Side-chain replacements in a minibinder against a bacterial dehydrogenase domain protein

The target was a bacterial glutamate/phenylalanine/leucine/valine/L-tryptophan dehydrogenase C-terminal domain-containing protein.

Target sequence: MMDEYSKAHGHTPAVVTGKPLELEGSLGREEAVGTGIVFLAREIARDLRMKLKGAKVVIQGFGKVGYHTANLLEKEGCRIIAISDSRGGILNEKGLSVKSVKEIYARKKSVSYYKGAEKVSNEELLQLKCDFLVPSALAGEIREDNAGKIRTKVLIEGANNPITPEADSILGEKGVFVMPDILANAGGVVVSYFEWVQNLQQLSWDERYVNEELKKKMVSSYVDIKKLSEKEKVSMRTAAYMISLNRVMKATKLRGI

Starting minibinder: SNLELAKIVVKSYYLNRGIGTESDIRAIFLVVYLFDSEDPDDNSEDFQEAFKEVLKEVEELSQ

Backbone model:
Amino acid sequence: MMDEYSKAHGHTPAVVTGKPLELEGSLGREEAVGTGIVFLAREIARDLRMKLKGAKVVIQGFGKVGYHTANLLEKEGCRIIAISDSRGGILNEKGLSVKSVKEIYARKKSVSYYKGAEKVSNEELLQLKCDFLVPSALAGEIREDNAGKIRTKVLIEGANNPITPEADSILGEKGVFVMPDILANAGGVVVSYFEWVQNLQQLSWDERYVNEELKKKMVSSYVDIKKLSEKEKVSMRTAAYMISLNRVMKATKLRGI
Amino acid sequence: SNLELAKIVVKSYYLNRGIGTESDIRAIFLVVYLFDSEDPDDNSEDFQEAFKEVLKEVEELSQ
């Protein structure tokens, strides 16, 4: 039972909702993932004594998650210096206009047609010196052979499994702060959980209330994971898994399974 | 038993994520093995012996 649940839905629902529920999330909650990443970026910046305003951000991948993350971080005052898609990347150290990149992407089907930026390969983009690197494309893009060249202070996993296990160890040794996918991309699951709660209450929440409740869930999960990571001297990823497992086991015991 | 469950969970997590470090394996094992224990002790001889057993099974998966 526990193993099947983990394969089907991963550990994210247990980590962020406290319930190992099977959630049939609505499509189109990718903005919520971006919003969740912003809440985590604020917490990480505070804990690492970084300023989010003016921070250099690199976004790998420009699907819905990559776009919303870039857009919302830009609104936070971050400087989005690089964005990529499957056809390549663009770089401007002075900052890209996410709105303009989105317009070109919608029309030309690649960020690479954006004018006013240098062209970079996806591999070069991952190695840029930056404050926040947000992998939002395919799994396994950060590997043993390129992890040593990563020059970000913080890596927020917007995609699932963007870092191979071997690369994870290398990044840890380099002191890169990695926010694991299990929490980093949980915003959609949390909002789907909120839709379930609203249906039980037969109420509709306004957007501000949804965002405040999302903030509470993301921030409290971050705090719990960080405390456990420090206490047990394990990565944030391992701490997140520990919390998820404990909550799933408690729920299973309560149901008598 | 918690030991048999811990073996299953650690091996499943290893196969799905590829946890390679002893520290990571220990942390996952600890959560399951000591779950709902009246007197949890991750320094006991029983804990250490059970953990060695789990490490051996994980090592066998990597071969």

All structures and binding effects here were computed, not measured, and may be mistaken.

1. I28L/V31Y changed the binder's second helix, where Ile28 had rested on target Tyr241, and Val31 on target Met242, Leu245 and Asn246. Predicted binding by this mutant trailed that of the starting design, which was kept. No reliable bound structure emerged. Tyrosine may have been too large for the space valine occupied, though the leucine could also have contributed.

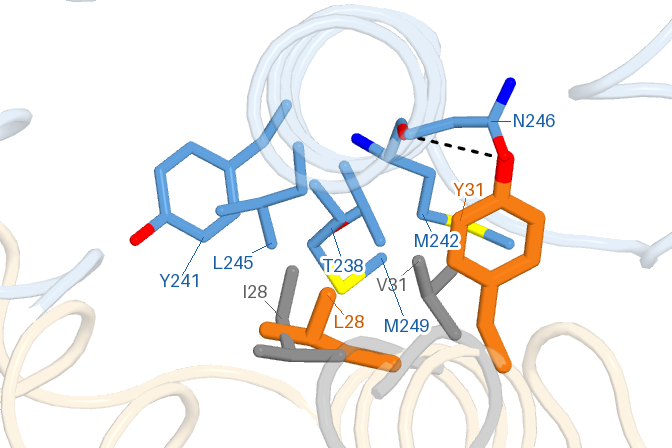
I28L/V31Y near target Tyr241, Met242, Leu245 and Asn246, with old side chains in gray, new ones in orange and target residues in blue. In every panel, a dashed line is a polar contact in that particular model; the text counts only contacts that most of the models share.

2. S23K replaced a second-helix serine that had only grazed target Lys233 and Val234. With S23K in place, the binder was predicted to match the starting design, and the replacement was not adopted. The mutant's placement was uncertain, but such a marginal contact probably left little to lose.

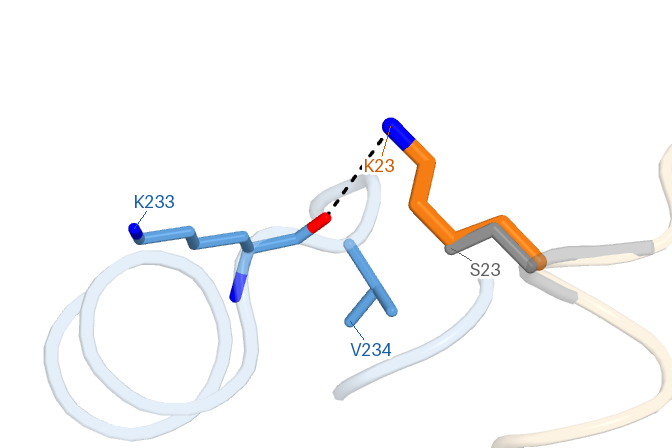
S23K beside target Lys233 and Val234.

3. T21H/V32Y altered a loop threonine at the fringe of target Ser169 and a second-helix valine lying against target Met249. Due to these replacements, the modelled interaction was undermined, and both were dropped. The new contacts could not be assigned. An aromatic ring at binder position 32 might have crowded the target helix, but its effect was not separated from the histidine's.

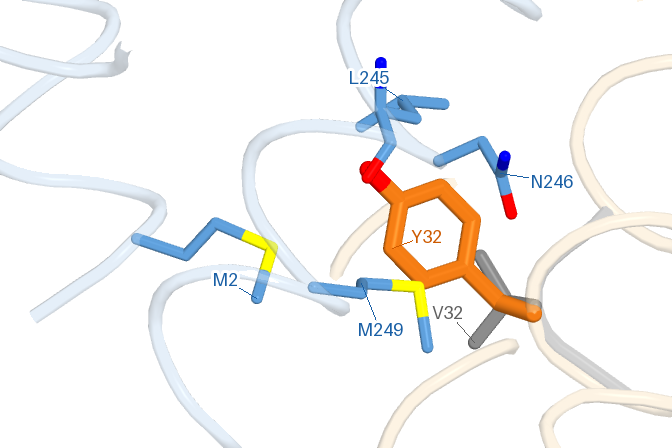
V32Y laid onto the earlier design's pose, with target Met2, Leu245, Asn246 and Met249.

4. Y13F/D36L removed the hydroxyl from first-helix Tyr13, which had leaned on target Tyr241, and the charge from loop residue Asp36, which had formed a salt bridge with target Lys253. Next to the starting design, the mutant was predicted to bind worse and was set aside. Its geometry was unresolved. Leucine cannot form a salt bridge, which offered one explanation, and the missing hydroxyl offered another.

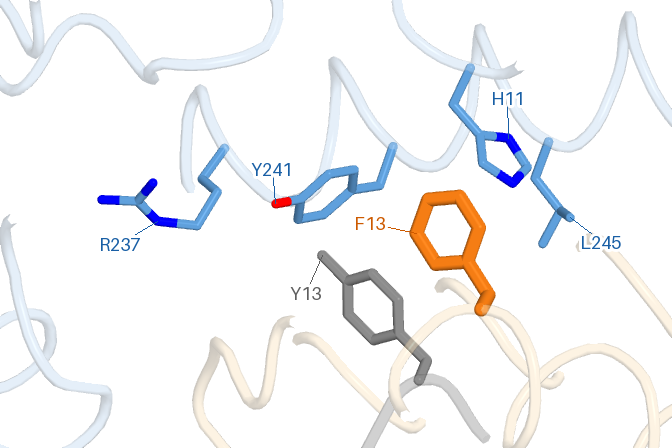
Y13F with target His11, Arg237, Tyr241 and Leu245.

5. R17L/V31M changed a loop arginine and the valine nestled against target Met242, Leu245 and Asn246. Binder Arg17 had hydrogen-bonded to the target's Ile163 backbone, paired with its Asp168 and lain against its like-charged Arg237. Taken together, the replacements appeared to disfavor computed binding, and neither was kept. No dependable complex was obtained, so lost polar contacts and crowding by methionine both remained plausible causes.

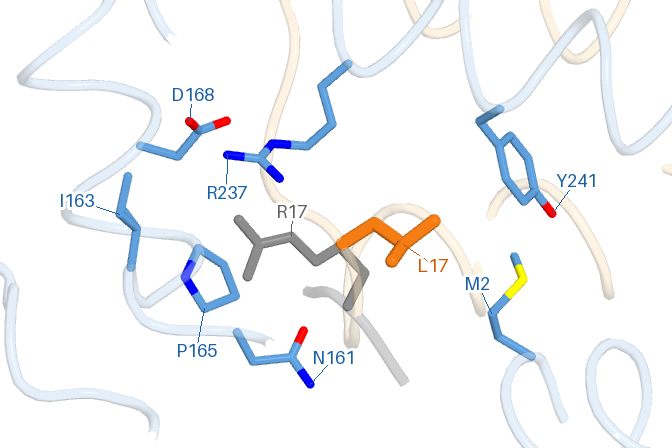
R17L among target Ile163, Pro165, Asp168 and Arg237.

6. D24H/I28F put two rings on the second helix, where Asp24 had hydrogen-bonded to target Thr238 and Ile28 had contacted target Tyr241. Predicted binding fell short of the starting design's, so the pair was discarded. The mutant could not be placed with confidence. Histidine may have disrupted the hydrogen bond, or the added bulk may have held the helices apart.

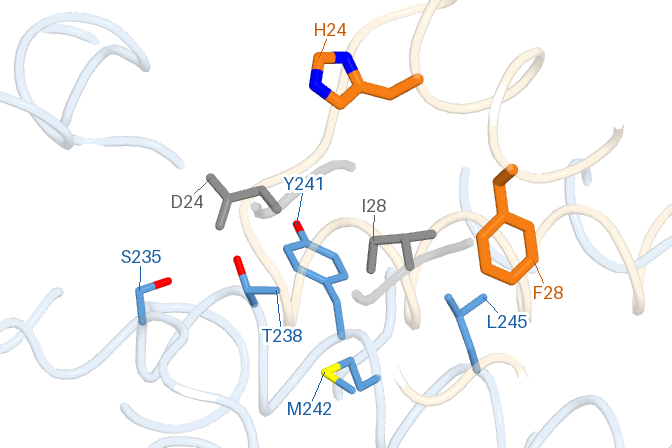
D24H/I28F laid onto the earlier design's pose, near target Thr238, Tyr241 and Met242.

7. R17A/V32I cut back the arginine that had reached target Ile163, Asp168 and Arg237, and enlarged the valine on target Met249. With both in place, the binder was expected to underperform the starting design, which remained the best design so far. The bound arrangement was unclear. Losing the arginine's polar contacts would fit both this result and mutant 5, although each included a second replacement.

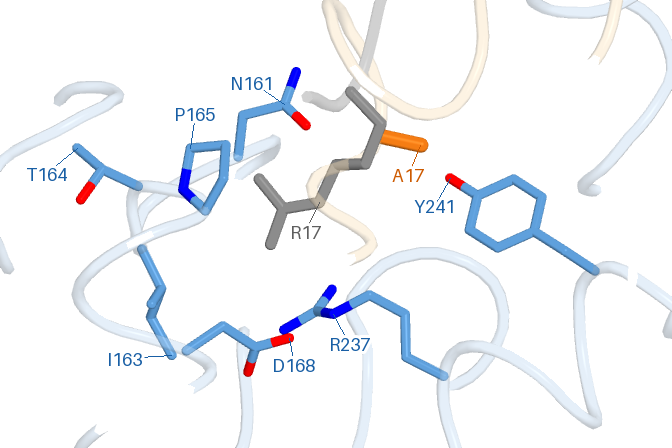
R17A with target Ile163, Asp168, Arg237 and Tyr241.

8. V9M/F35W enlarged two hydrophobic binder residues. First-helix Val9 had met target Leu245, while loop residue Phe35 had lain across target Met249, Lys250 and Lys253. The pair weakened the predicted interaction and was not retained. There was no trustworthy structure to inspect, but one or both sites may already have been adequately filled.

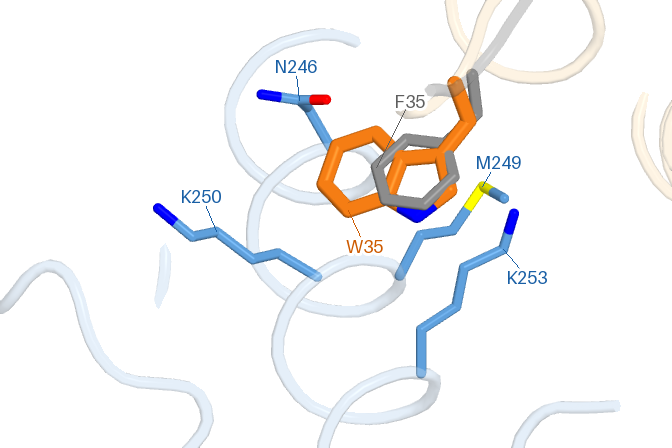
F35W beside target Asn246, Met249, Lys250 and Lys253.

9. L30K put a positive charge on the second helix, where leucine had just brushed target Glu232. Compared with the starting design, the mutant was predicted to bind better and became the best design so far. Lys30 formed a salt bridge with target Glu232. As the only replacement it could take the credit, probably because a flexible, positive side chain suited an acidic neighbor that leucine could scarcely engage.

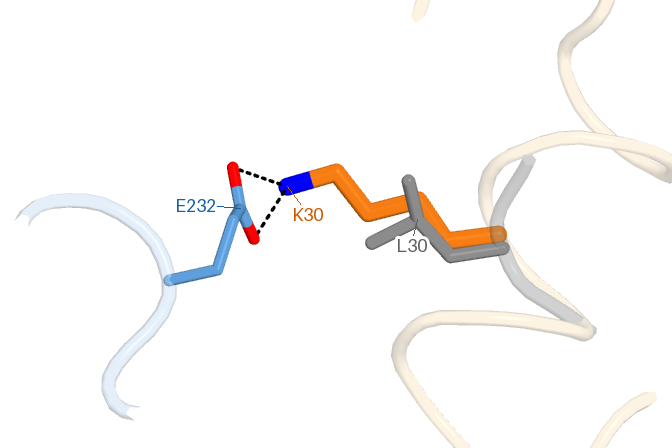
L30K and target Glu232.

10. V9F/A27I, made on the L30K design, enlarged the valine touching target Leu245 and the second-helix alanine sitting against target Met242. As a pair, they appeared to disfavor predicted binding strongly and were dropped. No convincing pose was found. Small side chains let helices approach closely, so either the ring or the branched isoleucine could have obstructed that approach.

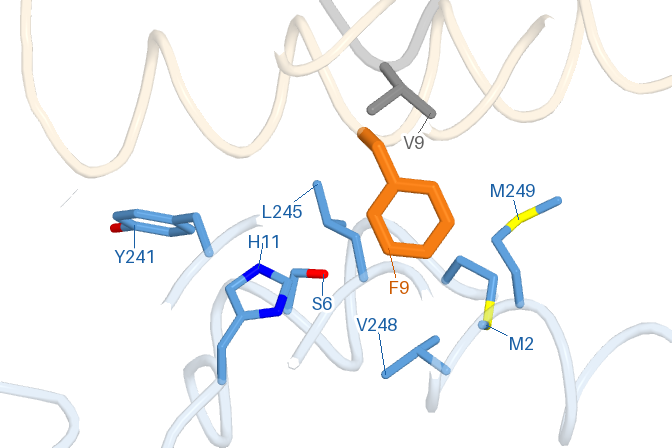
V9F among target Met2, His11, Leu245 and Met249.

11. L5V/K30M shortened a first-helix leucine in slight contact with target Met249 and replaced the lysine paired with target Glu232. Computed binding lagged behind that of the L30K design, which was retained. Val5 had no consistent target contact, and Met30 only skimmed target Glu232 and Met242. The lost salt bridge was the likely cause, in line with mutant 9, since methionine offers length without charge. A contribution from L5V could not be excluded.

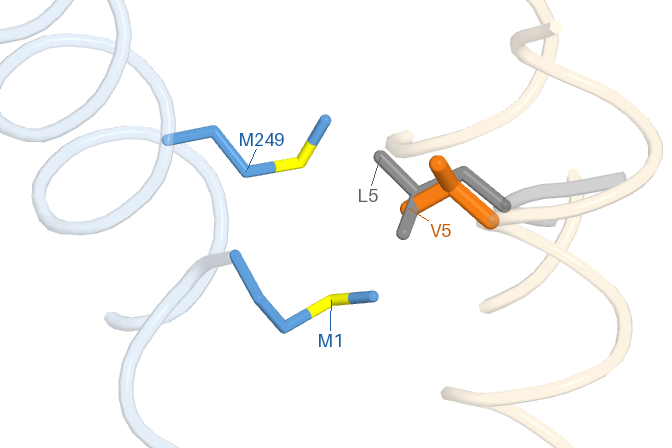
L5V near target Met1 and Met249.

12. R17M/F35W replaced the arginine that had paired with target Asp168 alongside target Arg237, and the phenylalanine on target Met249 and Lys250. Carrying both, the binder was predicted to underperform the best design so far, and neither was adopted. Met17 settled against target Tyr5, and Trp35 against target Met249 and Lys253. These contacts apparently did not make up for the salt bridge and packing that were given up.

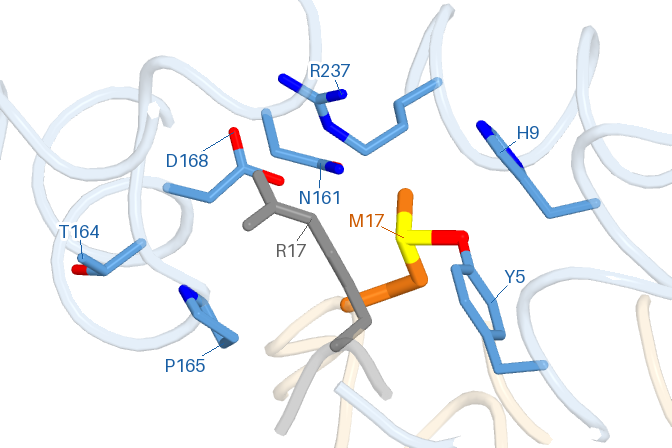
R17M with target Tyr5, Pro165, Asp168 and Arg237.

13. A27L/V32A added bulk at the alanine facing target Met242 and removed it from the valine touching target Leu245 and Met249. Due to the pair, the modelled interaction was severely undermined relative to the L30K design, and both were rejected. The contacts could not be established. Crowding at binder position 27 would agree with mutant 10, while Ala32 may also have left a gap.

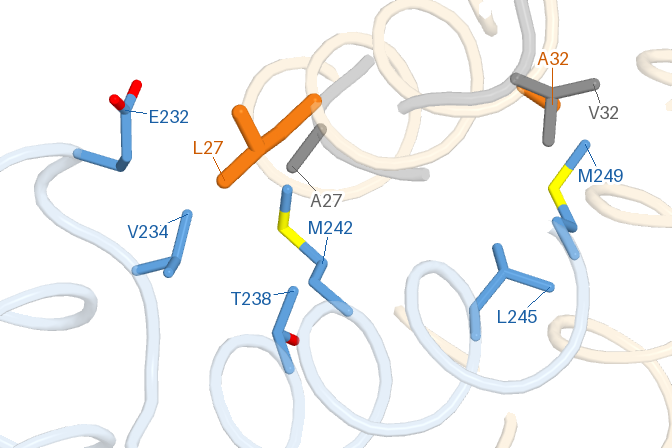
A27L/V32A near target Thr238, Met242, Leu245 and Met249.

14. A27L/F35L substituted leucine for both the alanine on target Met242 and the phenylalanine on target Met249 and Lys250. Next to the best design so far, this mutant was predicted to bind far worse and was discarded. It gave no reliable pose. All three mutants enlarging Ala27 had now suffered large losses, which suggested a tight space there, although none tested that position alone.

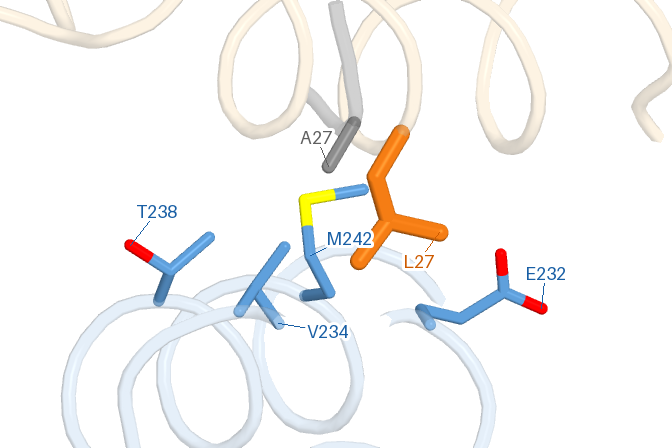
A27L with target Glu232, Val234, Thr238 and Met242.

15. S12T/F35E changed first-helix Ser12, which only grazed target Met2 in the L30K design, and the phenylalanine covering target Met249 and Lys250. Taken together, they were computed to disfavor binding heavily and were not carried forward. The bound geometry remained uncertain. Despite the nearby target lysines, glutamate probably could not replace a ring's packing against methionine and lysine's hydrocarbon stem. The threonine's share was unknown.

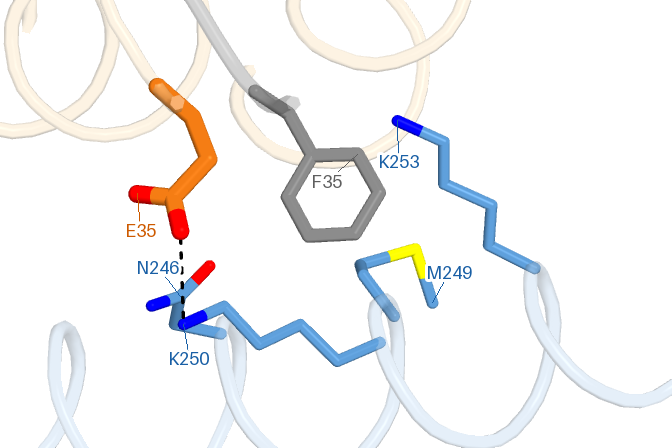
F35E beside target Asn246, Met249, Lys250 and Lys253.

16. D24S/F35Y shortened the aspartate hydrogen-bonded to target Thr238 and added a hydroxyl to the ring on target Met249 and Lys250. Predicted binding trailed that of the L30K design, which stayed in place. Ser24 still touched target Thr238 but made no hydrogen bond. Tyr35 kept the ring's contacts, reached target Asn246 and hydrogen-bonded to the target's Lys250 backbone. Elsewhere, binder Arg17 lost its salt bridge to target Asp168, Ser23 its hydrogen bond to the target's Lys233 backbone, and Ile28 its contact with target Thr238. Those losses may have outweighed the local gains.

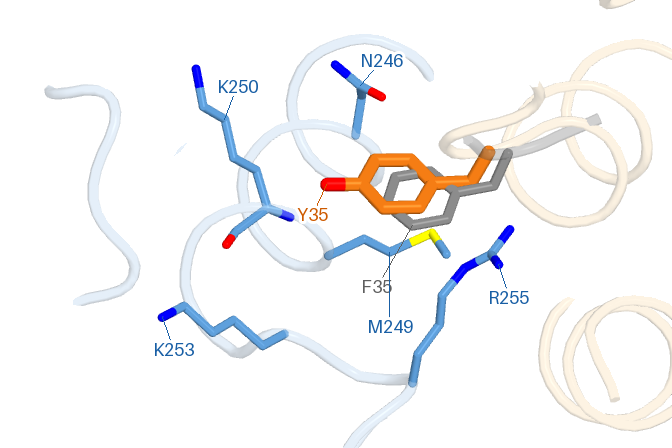
F35Y with target Asn246, Met249, Lys250 and Lys253.

17. S12F/G18M placed large hydrophobic side chains at the serine near target Met2 and at a loop glycine in faint contact with target Pro165. With both in place, the binder was predicted to outbind the L30K design by a wide margin and became the best design so far. Met18 rested on target Tyr241, whereas Phe12 found no steady partner. The pose shifted: binder Arg17 exchanged target Asp168 for Glu166 and left the like-charged target Arg237, although binder Asp42 approached the like-charged target Glu232. Methionine packing and reduced repulsion at Arg17 were plausible reasons, but neither replacement was tested alone.

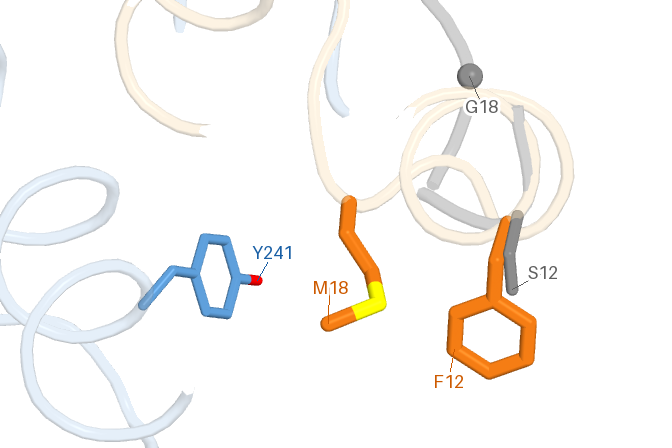
S12F/G18M with target Tyr241, the old binder laid onto the new pose.

18. F12K/S23V, made on that design, replaced the phenylalanine lacking a steady target contact and the serine at the edge of target Lys233 and Val234. Against the best design so far, the mutant was predicted to bind better, and both replacements were kept. Lys12 lay against target Lys7, while Val23 still only brushed the same two target residues. These contacts did not clearly explain the gain, especially as the two lysines share a charge.

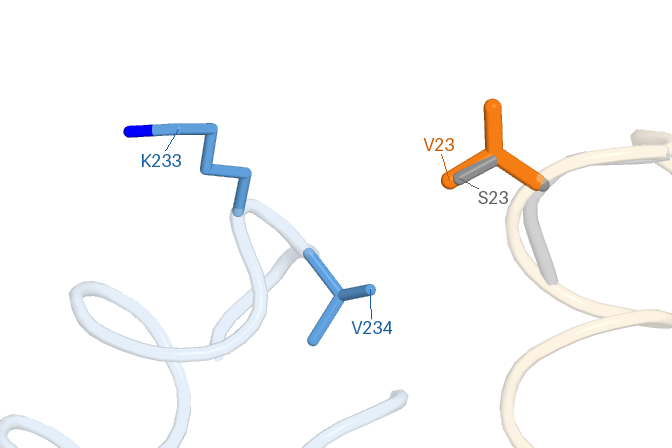
S23V near target Lys233 and Val234, the old binder laid onto the new pose.

The best design overall was mutant 18, carrying S12K/G18M/S23V/L30K relative to the start. Its predicted binding was far better than the starting design's, and its interface was modelled with confidence.

Final sequence: SNLELAKIVVKKYYLNRMIGTEVDIRAIFKVVYLFDSEDPDDNSEDFQEAFKEVLKEVEELSQ

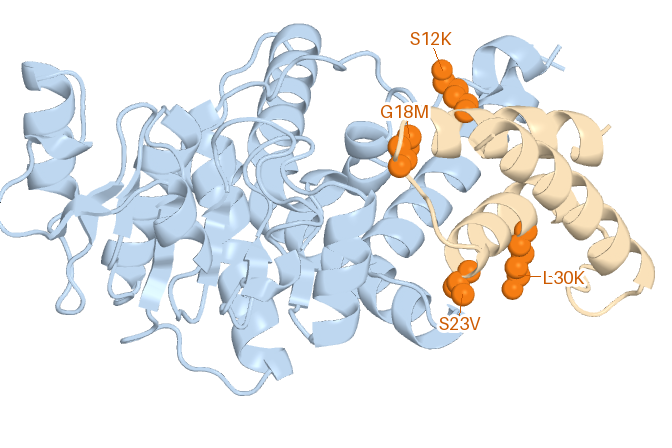
The whole final complex, with the target in pale blue, the binder in pale orange and side chains that differ from the start as orange spheres.

The predictions favored a closely fitted hydrophobic face against the target helix running through Tyr241 to Lys253. That meant a small Ala27 against target Met242, compact valines at binder positions 9, 31 and 32 around target Leu245, and Phe35 across target Met249, Lys250 and Lys253. Larger side chains fitted at binder Tyr13 and Met18, which both contacted target His11 and Tyr241, with the tyrosine also hydrogen-bonding to that histidine.

Around this face, they favored complementary polar groups: binder Lys30 for target Glu232, Arg17 for target Glu166 or Asp168, Asp24 for target Thr238, and Asp36 for target Lys253. Only the gain from Lys30 was isolated, so the other preferences were inferred from paired replacements and contacts. Binder positions 12 and 23 accepted quite different side chains. The changes to avoid, on these predictions, were enlarging Ala27 above all, adding bulk at the interface valines, exchanging Phe35 or Ile28, and removing the charged groups that had partners on the target.